Biochemist: The target is a stress-response A/B barrel domain-containing protein from Pseudomonadota.

Target sequence: MVRHVVIFSWRPECDAGQIERFKTALCELAHELRALVSIDHGPDLSYRDGNGDYGLVAAFADRAAWDAYQAHPKHKAFVHDFVTPIQASRLTIQFEGVSAA

Starting minibinder: SNAPSLPQQLTRLRYTARNFRGARERFAAGAISARELRAYLELLQRVLRKVLNRLERVGAGALSEEEQREVAGIIREVERNA

In silico complex, binder last:
């Protein structure tokens, strides 16, 4: 299982309406692509002052599912329409769990 | 990437407060819903909380008198609308 984590930081001038449309669109993408990926996401809770703004945790069965998601037209459109306009930066990693069972 | 500086956090707070005030005007004009207006307030609360957490750690003296008044005004604005 491949896990993908994103920490988004928003542009200082973006407004809550843009963020709400991003959240709605991401929920729709997650539902539409649920055969490829499981996505959990939400705003930062502000427990620390140095945090990013929004978290996303995704899980893929394997590398092939990851590759199919990256290439998927709906994912590409989502990034172009809803992420790029509001994102100042993002930090991402992909990993597999180290706690073997 | 580096954690935001206090000036950057204040810049974001100012934008977010301005956007909330604009949303209040649009709500009063019937252009947006109460739920949409709530989203603007919730974002302002999160951004304000990050600034307050920073000031708790570094001290309010890190701000000028003008900046202290500005943050205090935004706190009162949030309280009136929460």

All structures and binding outcomes here are computed predictions, and none has been measured.

What does A3->Q do in the binder, where a loop alanine just grazes target G50?

Structural biologist: Predicted binding is about the same. Glutamine rests more fully against G50, apparently to little effect, so the parent sequence keeps alanine.

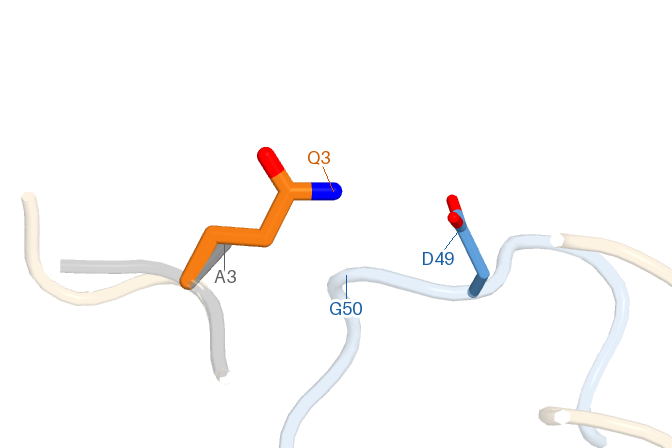
A3->Q near target D49 and G50, with the old side chain gray, the new one orange and target residues blue. In every panel, a dashed line is a polar contact in that particular model; the text goes by what most predictions agree on, which may be fewer bonds.

Biochemist: Binder R12, in helix 1, lies against target P12 and forms a salt bridge with target D53. What about R12->Y?

Structural biologist: This variant is far less likely to bind, by the model, and has no reliable docked arrangement. Tyrosine cannot supply the positive charge that pairs with D53, which may explain the drop.

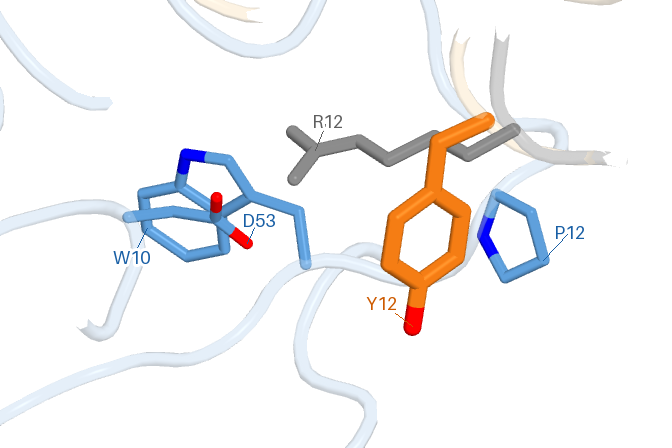
R12->Y with target W10, P12 and D53.

Biochemist: In helix 2, binder R49 leans on target S46. How does R49->F fare?

Structural biologist: Predicted binding hardly changes. Phenylalanine only brushes the serine, and binder N19 loses touch with target D15. Neither contact seems critical, and arginine stays.

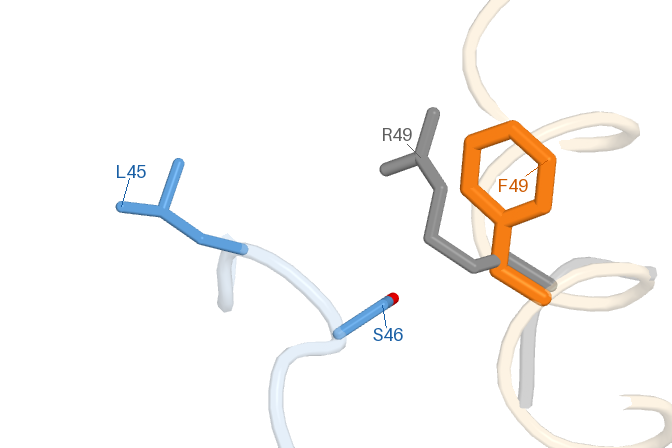
R49->F beside target L45 and S46.

Biochemist: Next is R46->S + N53->L, both in helix 2. The arginine contacts target P43 and makes a backbone hydrogen bond with target S46, while the asparagine bonds to that serine's backbone.

Structural biologist: Predicted binding is stronger, and this becomes the parent sequence. The new serine keeps the backbone bond and adds another to target S46. Leucine meets target R48, and binder K50 settles against target D49, although binder Q9 and N19 lose their contacts. Leucine may suit the nonpolar stretch of R48's side chain, but neither substitution can be credited alone.

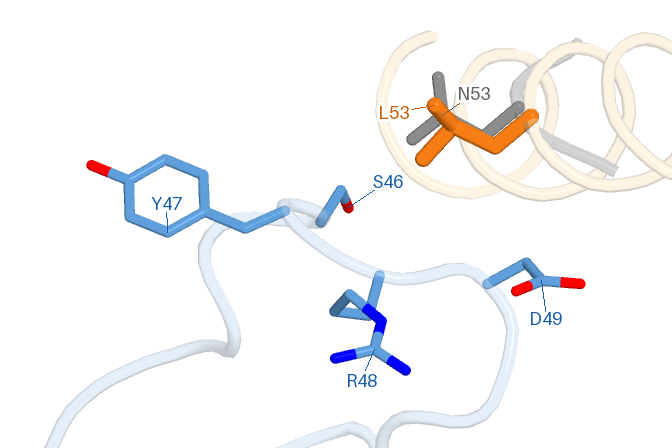
N53->L with target S46, Y47, R48 and D49.

Biochemist: Binder Y15, in helix 1, covers target P12 and E13. What happens with Y15->K?

Structural biologist: Predicted binding is much weaker. Lysine touches E13 but leaves P12, and binder Y40 and S46 lose hydrogen bonds. Aromatic rings stack well on proline, and a positive charge near the glutamate seems a poor replacement.

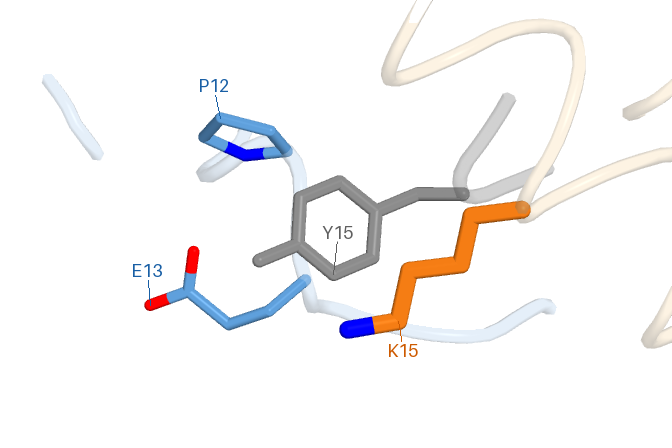
Y15->K beside target P12 and E13.

Biochemist: And Y15->H + R54->N? Besides that tyrosine, it replaces a helix 2 arginine that lies along target D49 in a salt bridge.

Structural biologist: By the model, the pair is much less likely to bind. Histidine contacts E13 without P12, and asparagine scarcely reaches D49. Either the lost proline contact or the lost charge pair could be responsible, or both.

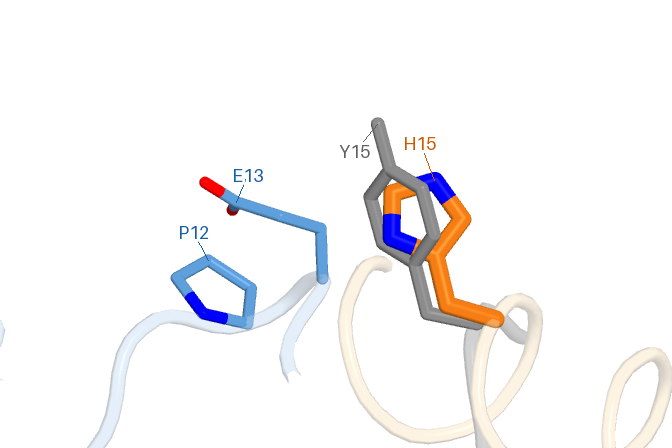
Y15->H beside target P12 and E13.

Biochemist: Then comes L43->M + R54->E. Binder L43, in helix 2, sits against A16 and I19 of a target helix, and R54 pairs with target D49.

Structural biologist: Predicted binding is far weaker, with no dependable placement of the binder. Glutamate would put a negative charge beside D49, so repulsion is plausible, but methionine's share cannot be separated out.

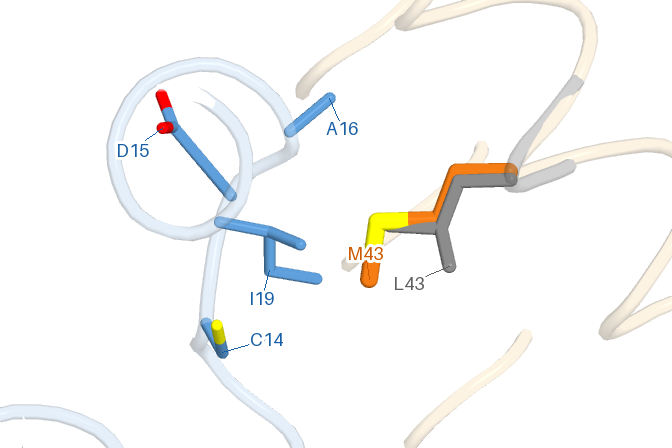
L43->M with target C14, D15, A16 and I19.

Biochemist: The parent sequence's S46 hydrogen-bonds to the target's own S46. What does S46->W do?

Structural biologist: It makes the design more likely to bind, by the model, and is carried forward. Tryptophan bonds to the backbone of target D44 and lies against target D53. Binder L53 and R57 gain packing on this target loop, while K50 loses some. A broad ring with a hydrogen-bond donor probably fits this surface better than a small serine.

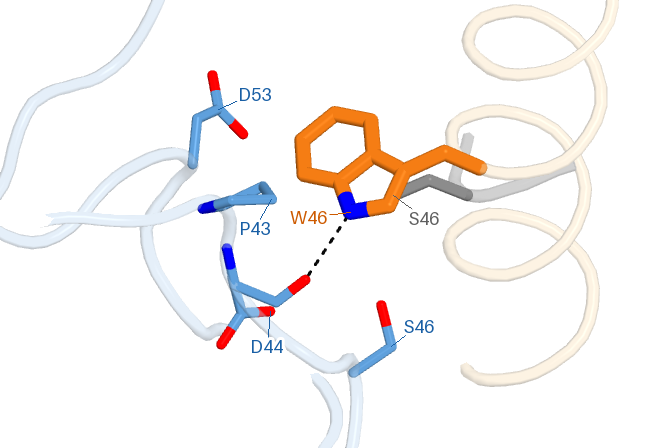
S46->W among target P43, D44, S46 and D53.

Biochemist: How about A39->V, where the binder's helix 2 meets target E20?

Structural biologist: Predicted binding is essentially unchanged. Valine reaches target A16 as well as E20, so there seems to be room for it but little to gain. Alanine remains.

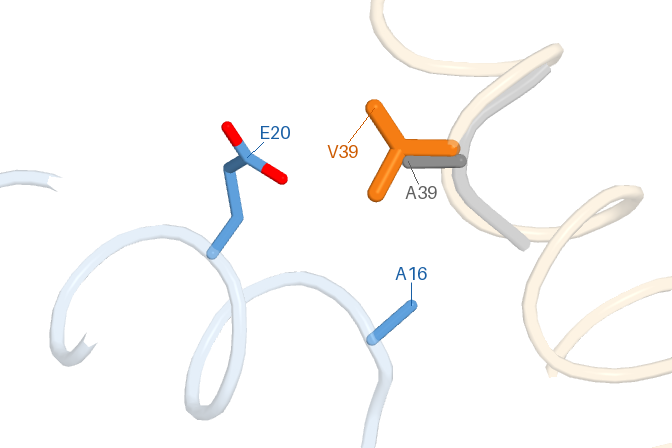
A39->V near target A16 and E20.

Biochemist: Binder W46 bonds to the target's D44 backbone and rests on its D53. What comes of W46->K?

Structural biologist: Predicted binding is weaker, so tryptophan stays. Lysine preserves the backbone bond but loses the D53 contact, and binder L53 and R57 give up their recently gained packing. That suggests the ring's shape matters more here than a positive charge near the aspartates.

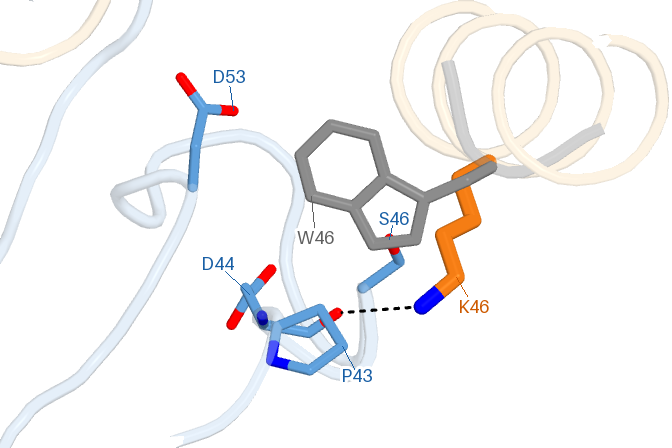
W46->K among target P43, D44, S46 and D53.

Biochemist: Binder N81, in helix 3, has no consistent contact with the target. What about N81->H?

Structural biologist: The variant is about as likely to bind, by the model. Histidine finds no lasting partner either, as expected away from the interface, and is not kept.

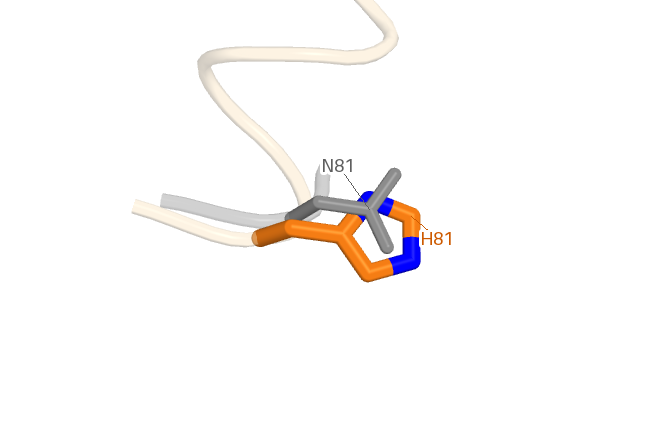
N81->H, with no target residue close enough to draw.

Biochemist: What does Y15->N do to the binder, in place of the ring over target P12 and E13?

Structural biologist: It gives weaker predicted binding. Asparagine hydrogen-bonds to the P12 backbone but packs against neither residue. That bond apparently cannot make up for the surface tyrosine covers.

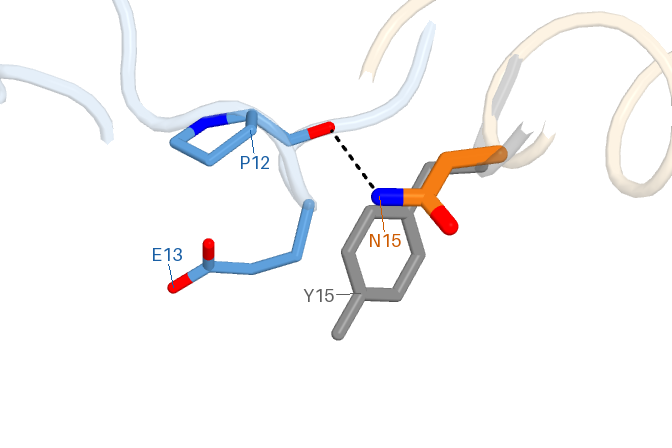
Y15->N beside target P12 and E13.

Biochemist: Binder L43 contacts target A16 and I19. How does L43->F fare?

Structural biologist: Predicted binding is stronger, and F43 joins the parent sequence. Phenylalanine has the same partners, so the contacts alone do not explain the gain. Its larger face may cover this hydrophobic patch more completely.

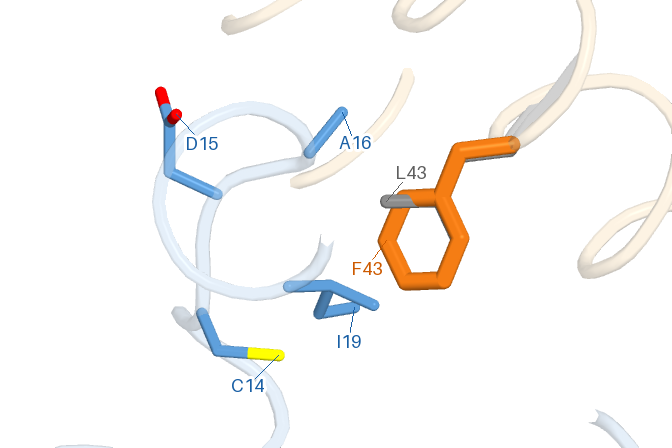
L43->F with target C14, D15, A16 and I19.

Biochemist: And R49->Q, where the binder's arginine rests on target S46?

Structural biologist: There is no real difference in predicted binding, and arginine is retained. Glutamine makes the same contact. Together with the phenylalanine variant, this suggests the position needs no charge.

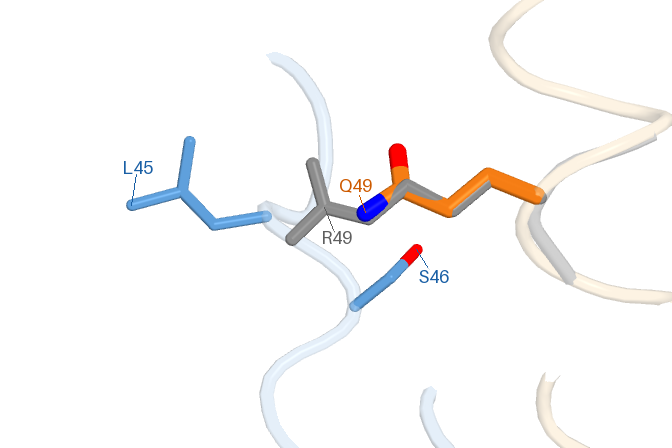
R49->Q beside target L45 and S46.

Biochemist: What about Y15->R, again replacing the binder tyrosine on target P12 and E13?

Structural biologist: The design becomes far less likely to bind, by the model. Arginine touches E13 and bonds to the P12 backbone, yet neither it nor binder R12 packs against that proline. Every replacement for Y15 gives up its packing on P12, which points to that contact as the tyrosine's main contribution.

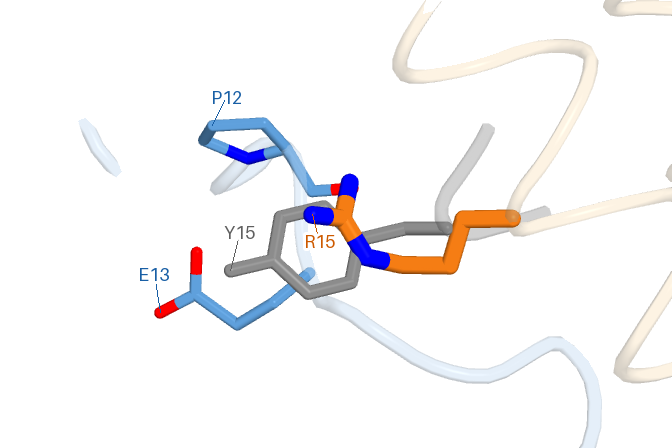
Y15->R beside target P12 and E13.

Biochemist: Take Y40->N + W46->N. Binder Y40, in helix 2, hydrogen-bonds to target D15 and lies against D15 and A16, while W46 engages target D44 and D53.

Structural biologist: Predicted binding is much weaker, and no trustworthy complex emerges. Swapping large aromatics for short polar side chains probably removes too much contact surface, though the cost of losing Y40 alone is unknown.

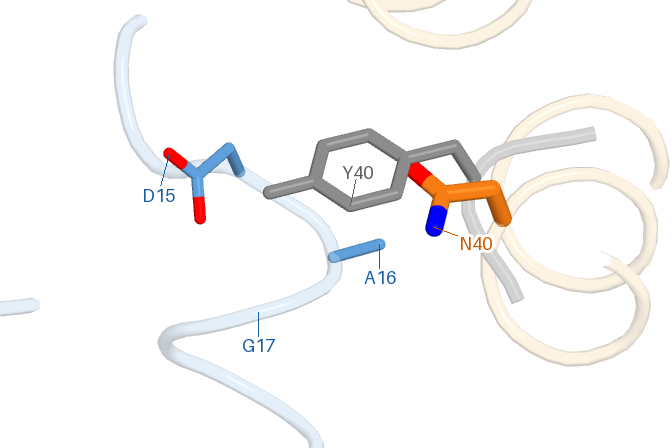
Y40->N with target D15, A16 and G17.

Biochemist: What does R12->G do, given the binder arginine's contact with target P12 and salt bridge to target D53?

Structural biologist: It leaves predicted binding far weaker. The salt bridge is gone, glycine only skims P12, and binder Y15 slips off that proline too. A new hydrogen bond from binder N19 to target D15 does not compensate. As with tyrosine here, the missing charge is a likely cause, and glycine may also loosen the helix.

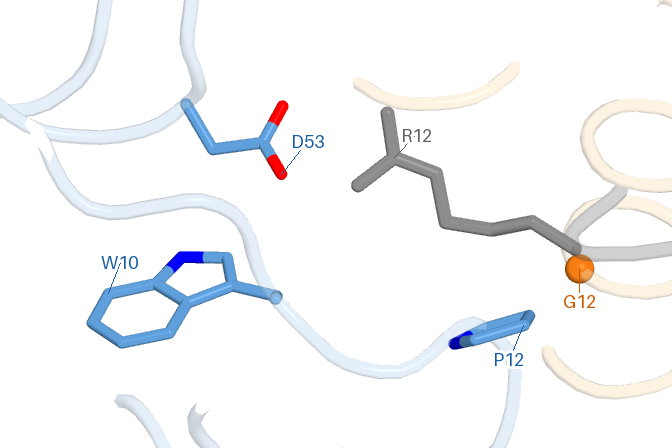
R12->G with target W10, P12 and D53.

Biochemist: Which design is best overall?

Structural biologist: The one carrying L43->F + R46->W + N53->L relative to the start. Its predicted binding is far stronger, and its interface is modelled with confidence.

Final sequence: SNAPSLPQQLTRLRYTARNFRGARERFAAGAISARELRAYLEFLQWVLRKVLLRLERVGAGALSEEEQREVAGIIREVERNA

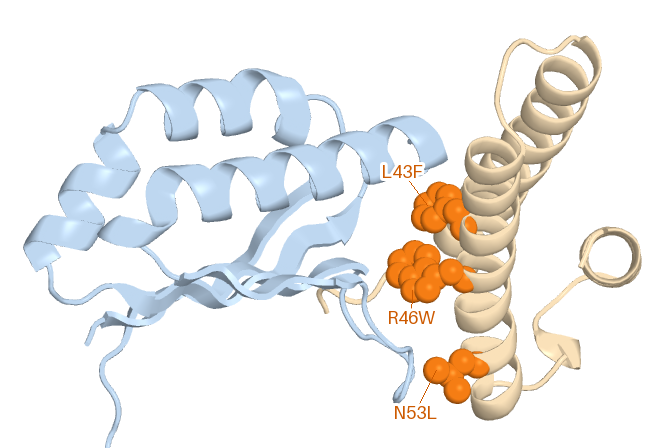
The final complex, with the target pale blue, the binder pale orange and side chains that differ from the start as orange spheres.

Biochemist: So what does this target want from a binder?

Structural biologist: The predictions favor aromatic surfaces combined with positive charges facing the target's loop aspartates. On the binder, that means Y15 over target P12, F43 on target A16 and I19, and W46 against target D44 and D53. Binder R12 should keep its salt bridge to target D53.

Binder Y40 at target D15, L53 along target S46, R48 and D49, and R54 paired with D49 also look useful, but they change only alongside other substitutions. Binder K50 and R57 form salt bridges with target D44 and D49, respectively, and are never varied.

Binder positions 3, 39, 49 and 81 tolerate the substitutions tried without predicted benefit. Avoid removing the charge at 12, trading the rings at 15 or 46 for small or positively charged side chains, and probably placing an acid opposite target D49.